Target, the DUF1659 domain-containing protein from Phascolarctobacterium: MKGAENMTVSKNPTSLKLSMDVENGTNSLGAMQTKSTSVGSVRLDAEAAKCLAVTEAIGELMSHAVVNVYVTEKAELDKAE

Starting nanobody, numbered sequentially along the chain: QVQLVESGGGLVQAGGSLRLSCAASGFTDDPIGTWWYRQAPGKEREWVAAIFFDVEIIWYADSVKGRFTISRDNAKNTVYLQMNSLKPEDTAVYYCNVATEPRGGPLQRYWGQGTQVTVSA

Structure prediction before any mutation:
Amino acid sequence: MKGAENMTVSKNPTSLKLSMDVENGTNSLGAMQTKSTSVGSVRLDAEAAKCLAVTEAIGELMSHAVVNVYVTEKAELDKAE
Amino acid sequence: QVQLVESGGGLVQAGGSLRLSCAASGFTDDPIGTWWYRQAPGKEREWVAAIFFDVEIIWYADSVKGRFTISRDNAKNTVYLQMNSLKPEDTAVYYCNVATEPRGGPLQRYWGQGTQVTVSA
């Protein structure tokens, strides 16, 4: 297997998106349902703790409990010379 | 000491516009965001719009989307609510609310005294 030392590949983040799953009612058997909700784009240097605090505050505004919080990074892969 | 001062309320005809201001001072912790709420006579207080500073997220109640715009002037530590296409149902006292997050504790919320907005038919 060849080594990978012939070139440098960089990973350049271009956006971060924040989303969450919130409670979305229960079915007839009482099982909790969730709904995926987009929160928005955030600064590339946003701290995870701040993102979490913001989503919890938004959940309070929506009157829905926040179940999960996600950060999705989009990054460009490029060959660095 | 913490102070929040709302301004910009008044009487306006339906279809008109107003801009509310919320000037904040005296905080020892940096605020994480500013919320606008409103309360119409005989109704429960309801949320209208929110701006979250560090993460640059803005969130609106469905009843005002497309008509209201929240923004911040960082240099003056002031948050604005631009209200366009006003309807009589927007008549309410509008309150700003600022939240801080002290280390290891829950959000601390501060309220202004409110500013009256009256939209005539």

All structures and binding outcomes here were computed, not measured.

## Trial 1

The starting binder received Phe52Ile in CDR2 and Leu107Phe and Arg109Leu in CDR3. Phe52 had rested on the target's helical Val54, Ala57 and Ile58, Arg109 had a salt bridge to target Glu60, and Leu107 had no stable contact.

Following these mutations, predicted binding was reduced, and they were discarded. No reliable pose emerged; losing the aromatic ring or the salt bridge may have contributed.

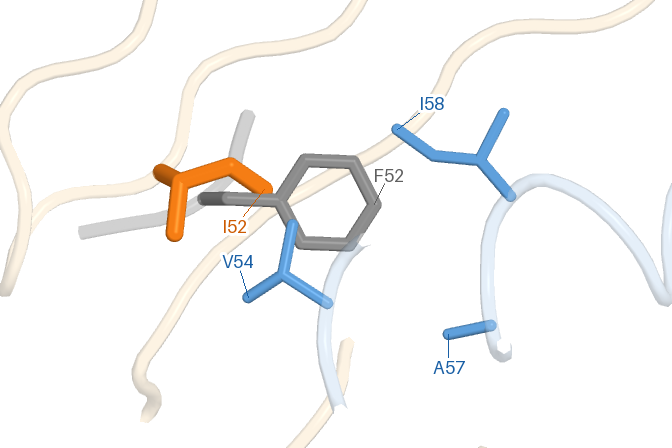
Phe52Ile (old side chain gray, new orange) beside target Val54, Ala57 and Ile58 (blue). Dashes in these pictures mark polar contacts in a single prediction; the text goes by what most predictions agree on, which may be fewer bonds.

## Trial 2

Asp54Ala in CDR2 came with Ala99Gly and Gln108Glu, two CDR3 positions without lasting contacts. Asp54 had a backbone hydrogen bond to target Arg43 and a salt bridge to target Lys50.

With these mutations, the binder was predicted to hold the target about as firmly, so the starting design remained the running best. Ala54 kept the backbone bond and lay against Lys50, suggesting that the salt bridge was dispensable.

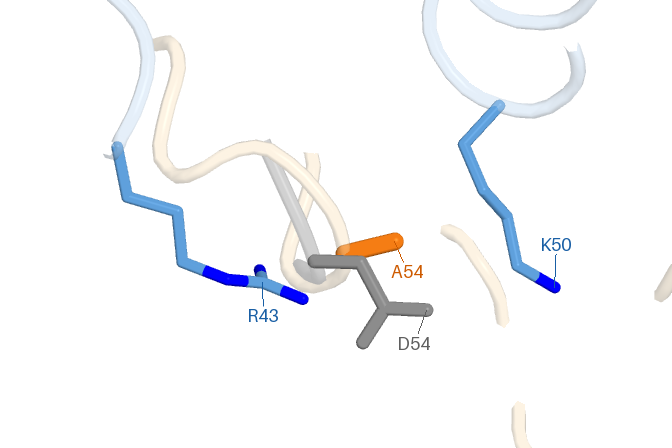
Asp54Ala with target Arg43 and Lys50.

## Trial 3

Asp54Tyr, Glu56Asp and Ile57Val all fell in CDR2. Asp54 had engaged target Arg43 and Lys50, Glu56 had leaned on Arg43, and Ile57 had covered the target's strand residues Val39 and Val42.

The predicted binding outlook was strongly positive, and this became the running best. The pose shifted. Tyr54 bonded backbone to backbone with Arg43 and packed against Arg43, Ala46 and Lys50. Asp56 paired with the backbone of target Ser41, while Val57 retained Val39. In CDR1, Ile32 reached target Ala53 and Val54. Main-chain pairing along the strand plausibly anchored CDR2, though no single mutation could be credited.

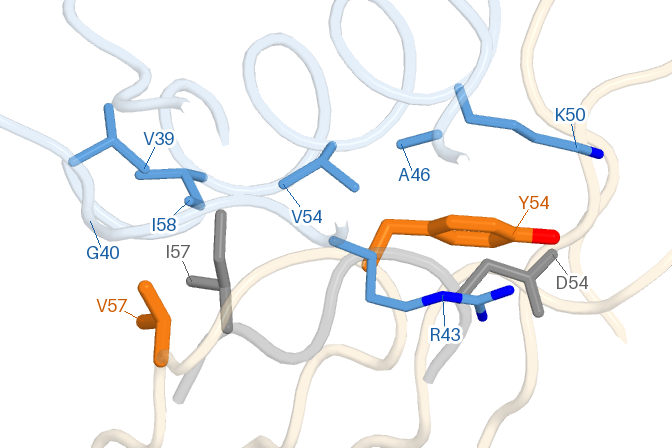
Asp54Tyr and Ile57Val with target Val39, Arg43, Ala46 and Lys50.

## Trial 4

Next came Asp29Glu, Ala50Val and Phe52Met. Asp29 had a salt bridge to target Lys50, Ala50 grazed target Leu61, and Phe52 contacted Ile58 and Leu61.

Given these mutations, predicted binding stayed about level, and none was kept. Glu29 only brushed Lys50, but Val50 packed on Leu61 and Met52 on target Val54 and Ile58. Flexible, nonpolar methionine apparently could substitute for the ring here.

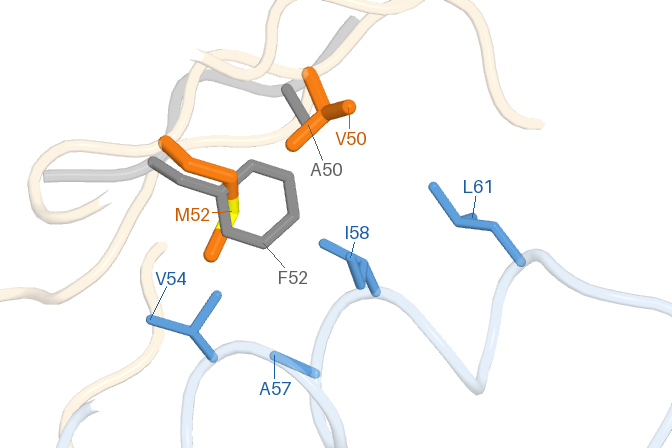
Phe52Met and Ala50Val with target Val54, Ala57, Ile58 and Leu61.

## Trial 5

This trial combined Trp35Tyr, Phe53Asp, Tyr54Met and Leu107Phe. On the target, Trp35 had covered Ala57 and Leu61, Phe53 had skimmed Arg43, Tyr54 had spanned Arg43, Ala46 and Lys50, and Leu107 had touched Ala53, Glu56 and Ala57.

For this set, the predicted verdict was unfavorable, and it was dropped. Asp53 gained a backbone bond to Arg43, but Tyr35 kept only Leu61, Met54 packed only on Lys50, and Phe107 only on Ala57. The backbone pairing with target Ser41 also disappeared. Thinner packing and weaker strand pairing may both have mattered.

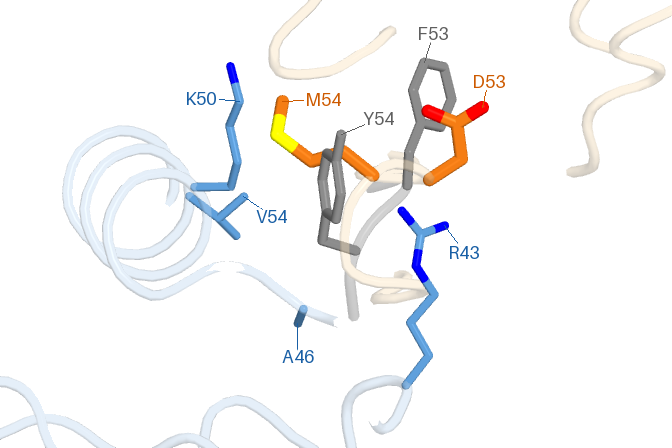
Tyr54Met and Phe53Asp with target Arg43, Ala46 and Lys50.

## Trial 6

Phe52Ile, Tyr54Trp and Val55His altered CDR2. Phe52 had lain on target Ile58 and Leu61, Tyr54 beside Arg43, and Val55 against target Ser41, Val42 and Val54.

Following these mutations, predicted binding was sharply reduced, with no dependable pose, and the running best stood. Val55 had fitted between strand and helix, where a larger, more polar histidine probably suited poorly, although the other mutations could also have been responsible.

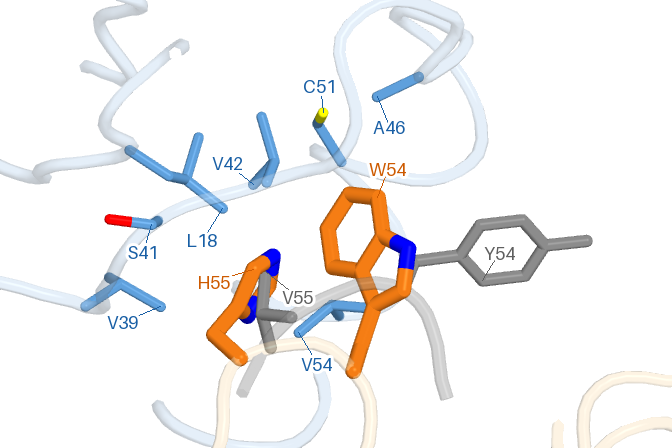
Tyr54Trp and Val55His with target Ser41, Val42, Ala46 and Val54.

## Trial 7

Arg103Lys, Leu107Ile and Arg109Asp changed CDR3. Arg103 had no persistent partner, Leu107 lay on target Ala53, Glu56 and Ala57, and Arg109 paired with target Glu60.

With these mutations, the binder was expected to hold the target less firmly, so they were set aside. Lys103 stayed free, Ile107 lost Ala57, and Asp109 had no stable contact. Isoleucine's earlier branching may have fitted the helix less well, and Glu60 may have repelled the aspartate.

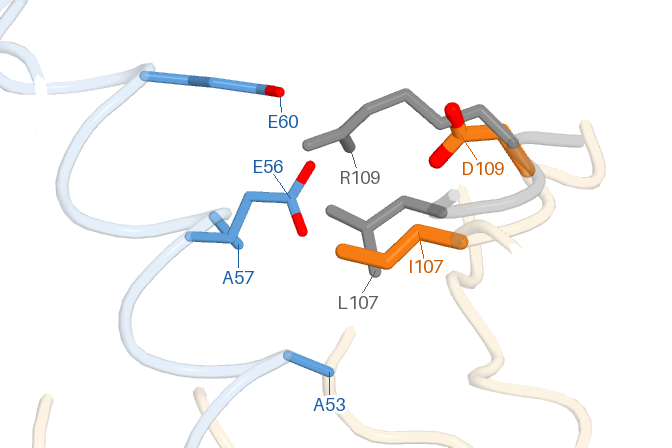
Leu107Ile and Arg109Asp with target Ala53, Glu56, Ala57 and Glu60.

## Trial 8

Leu107Ile returned alongside Tyr54Phe and Glu101Gln. Leu107 had sat on the helix, Tyr54 against target Arg43, Ala46 and Lys50, and Glu101 against target Ala49 and Ala53.

The computed outlook was negative, leaving the running best unchanged. Phe54 reproduced tyrosine's contacts, and Gln101 exchanged Ala49 for a backbone bond to Lys50. Ile107 again missed target Ala57, and binder Ile32 lost target Val54. Poorer helix coverage was a plausible cause.

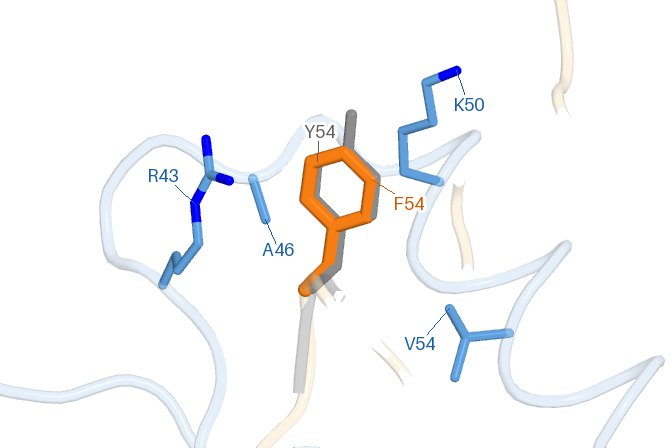
Tyr54Phe with target Arg43, Ala46 and Lys50.

## Trial 9

Phe52Ala and Asp56Leu joined Arg103Leu and Leu107Phe. Phe52 and Leu107 had packed along the target helix, Asp56 had hydrogen-bonded to target Ser41, and Arg103 had no regular contact.

Given these mutations, predicted binding dropped steeply, and they were rejected. No credible pose was found. Alanine would have removed most of the nonpolar surface at position 52, and leucine offered no polar side chain beside Ser41, but these effects could not be separated.

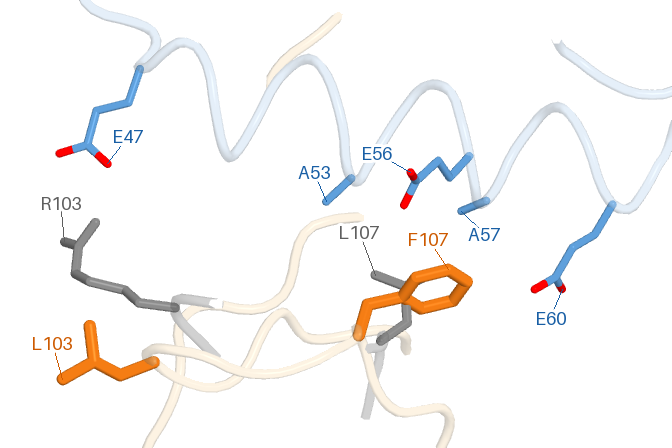
Leu107Phe and Arg103Leu with target Ala53, Glu56, Ala57 and Glu60.

## Trial 10

The mutations were Ala50Val, Asp56Gln and Arg109Asn. Ala50 had been at the edge of target Leu61, Asp56 bonded to Ser41, and Arg109 paired with Glu60.

Here the predicted verdict was neutral, and the running best stayed. Val50 only grazed Leu61, while Gln56 preserved the backbone pairing with Ser41. Asn109 lost the salt bridge, suggesting that this ion pair contributed little.

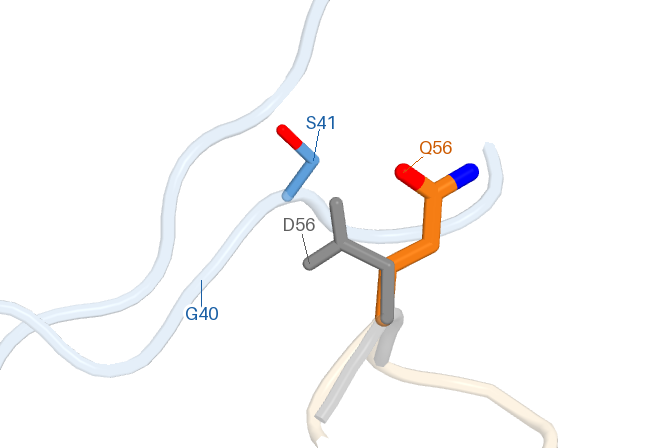
Asp56Gln with target Gly40 and Ser41.

## Trial 11

Asp30Glu, Val57Leu and Gly104Thr placed one mutation in each CDR. Asp30 had a backbone bond to target Lys50, Val57 touched target Val39, and Gly104 had no steady partner.

Following these mutations, predicted binding was enhanced, giving a new running best. Glu30 kept its bond and added a salt bridge to target Arg43, presumably through its longer reach. Leu57 moved onto target Ile58, and Thr104 remained free. Binder Glu101 also engaged Lys50, and Leu107 gained a backbone bond to target Glu56. These gains apparently outweighed losing the Ser41 bonds and bringing binder Arg72 near the like-charged Arg43.

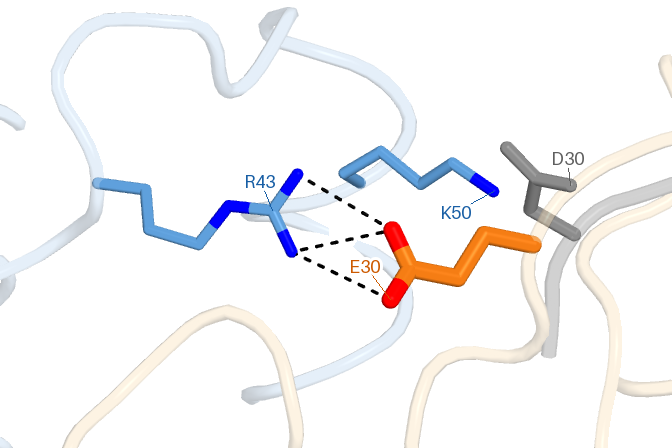
Asp30Glu with target Arg43 and Lys50.

## Trial 12

Ile32Tyr, Trp35Ile and Val55His replaced three hydrophobic contacts. On the target, Ile32 had touched Ala53 and Val54, Trp35 had covered Ala57 and Leu61, and Val55 had met Val39, Val42 and Val54.

With these mutations, the modelled binder held the target far less firmly, and none was retained. The pose moved: Tyr32 kept only Val54, Ile35 only Leu61, and His55 had no stable contact. The salt bridges from binder Asp29 and Glu30 broke. Histidine again seemed ill-suited to the nonpolar site between strand and helix.

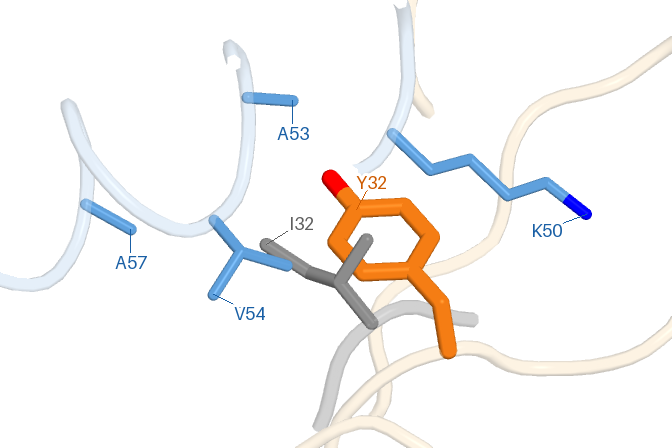
Ile32Tyr with target Lys50, Ala53, Val54 and Ala57.

## Trial 13

Ile32Leu accompanied Tyr54Trp and Val55Trp. Ile32 had rested on target Ala53 and Val54, Tyr54 beside Arg43, and Val55 among three target valines.

The predicted outlook was strongly negative, and the running best held. No trustworthy pose resulted. Two adjacent tryptophans probably overcrowded CDR2, especially in the space valine had occupied.

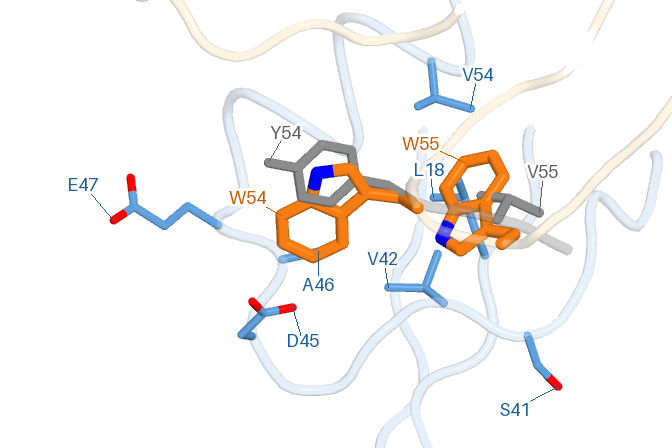
Val55Trp and Tyr54Trp, overlaid on the earlier pose, with target Leu18, Val42, Ala46 and Val54.

## Trial 14

This trial introduced Phe52Val, Phe53Leu and Glu101Asp. Phe52 had spanned target Val54, Ala57, Ile58 and Leu61. Phe53 had a backbone bond to Arg43, while Glu101 touched Ala49 and Ala53 and formed a salt bridge with Lys50.

Given these mutations, computed binding fell sharply, so they were abandoned. The complex could not be modelled reliably. Valine was probably too short to cover phenylalanine's patch, and aspartate may have fallen short of Lys50.

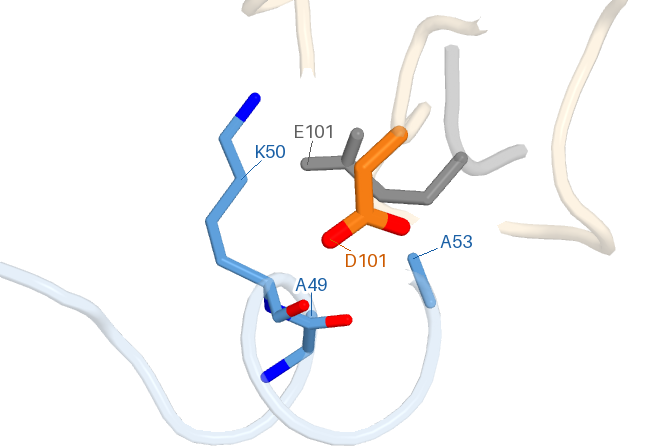
Glu101Asp, overlaid on the earlier pose, with target Ala49, Lys50 and Ala53.

## Trial 15

Tyr54Arg, Asp56Thr and Leu107Asp came together. Tyr54 had contacted target Arg43, Ala46 and Lys50, Asp56 had only skimmed Ser41, and Leu107 had lain on target Ala53, Glu56 and Ala57.

The predicted verdict on these was strongly unfavorable, and they were not kept. No convincing pose appeared. Repulsion was a reasonable suspect, since arginine would have faced Arg43 and Lys50, and aspartate the target's Glu56.

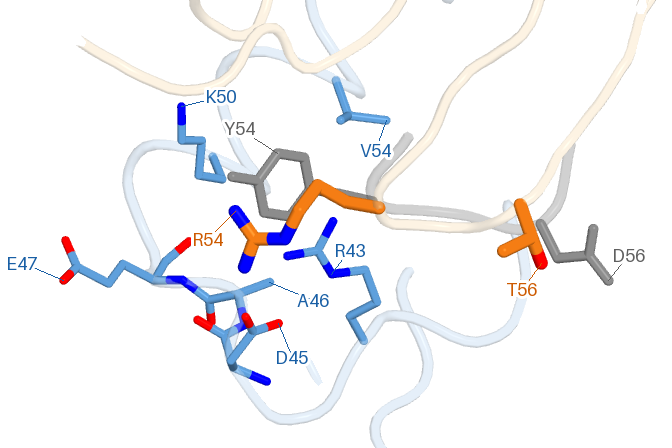
Tyr54Arg and Asp56Thr, overlaid on the earlier pose, with target Arg43, Ala46 and Lys50.

## Trial 16

The mutations were Ile32Leu, Tyr54Ala, Asp56Glu and Leu57Ser. On the target, Ile32 had touched Ala53 and Val54, Tyr54 had engaged Arg43, Ala46 and Lys50, Asp56 had brushed Ser41, and Leu57 had contacted Ile58.

Following these mutations, predicted binding was enhanced, and the variant became the running best. Leu32 added Lys50 to its contacts. Ala54 kept the backbone pairing with Arg43, Glu56 restored that with Ser41, and Ser57 hydrogen-bonded to the backbone of target Val39. Binder Val55 reached target Leu18 and Cys51. Smaller side chains at 54 and 57 may have let CDR2 settle along the strand. Leu32's presence here also suggested that the tryptophans had caused the loss in trial 13.

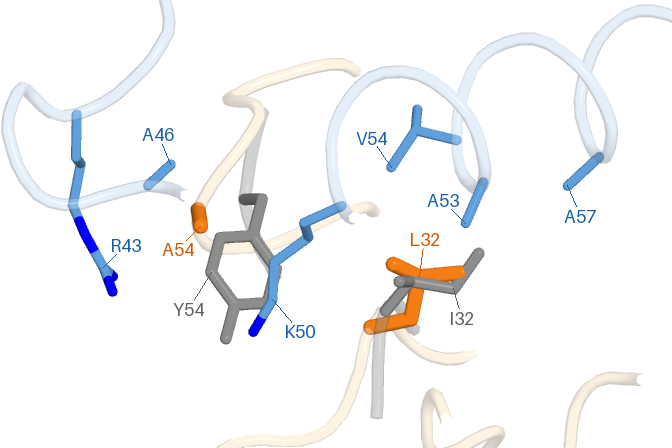
Tyr54Ala and Ile32Leu with target Arg43, Lys50, Ala53 and Val54.

## Trial 17

Phe52Trp, Ala54Gly, Val55Met and Glu101Ser were combined. On the target, Phe52 had covered Val54, Ala57 and Ile58, Ala54 had paired with Arg43, Val55 had nestled among Leu18, Val42, Cys51 and Val54, and Glu101 had touched Ala49.

With these mutations, the binder was predicted to hold the target far less firmly, and they were discarded. No reliable pose emerged. Larger residues at 52 and 55 may have crowded the interface, and glycine may have loosened the loop.

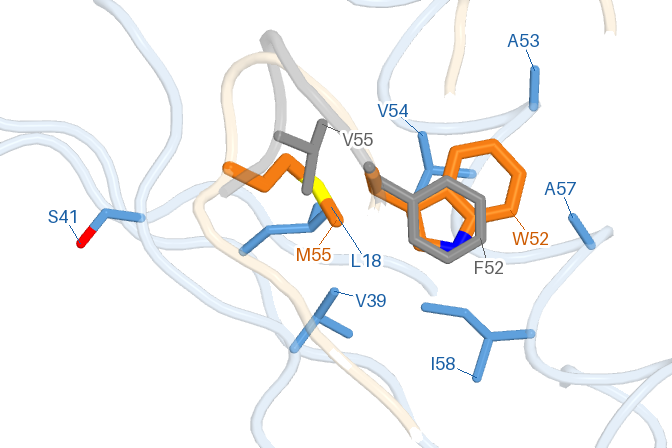
Val55Met and Phe52Trp, overlaid on the earlier pose, with target Leu18, Val54, Ala57 and Ile58.

## The resulting design

The overall best came from trial 16, with a confidently modelled interface and predicted binding far better than the start. It carried Asp30Glu, Ile32Leu, Asp54Ala, Ile57Ser and Gly104Thr, with position 56 back to glutamate.

Final sequence: QVQLVESGGGLVQAGGSLRLSCAASGFTDEPLGTWWYRQAPGKEREWVAAIFFAVESIWYADSVKGRFTISRDNAKNTVYLQMNSLKPEDTAVYYCNVATEPRTGPLQRYWGQGTQVTVSA

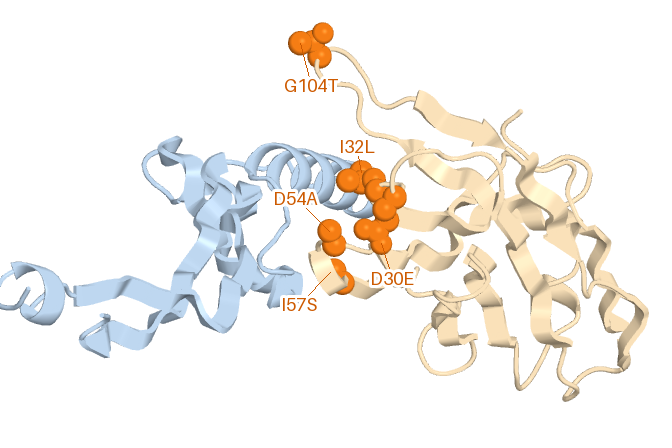
The final complex, with the target pale blue, the binder pale orange and side chains differing from the start as orange spheres.

The predictions favored hydrophobic coverage of the target helix from Ala53 to Met62, supplied by binder Leu32, Trp35, Trp47, Phe52 and Trp59. Position 52 suited phenylalanine or methionine, while variants with smaller side chains or tryptophan fared worse. Position 55 favored compact valine between helix and strand; every variant with histidine, methionine or tryptophan there fared far worse.

Along target Val39, Ser41 and Arg43, the predictions favored hydrogen bonds to the backbone from binder positions 57, 56 and 54. Serine served at 57, an acid or glutamine at 56, and alanine or tyrosine at 54. Glutamate at 30 complemented Arg43, whereas the salt bridge from binder Arg109 appeared expendable. Variants replacing Glu101 or Leu107 always lost ground, although Leu107 was not among the final contacts.

Because mutations came in groups, these preferences remained inferences. Overall, the predictions favored avoiding extra bulk at 55, tryptophan or arginine at 54, and new acidic side chains facing the target's Glu56 and Glu60.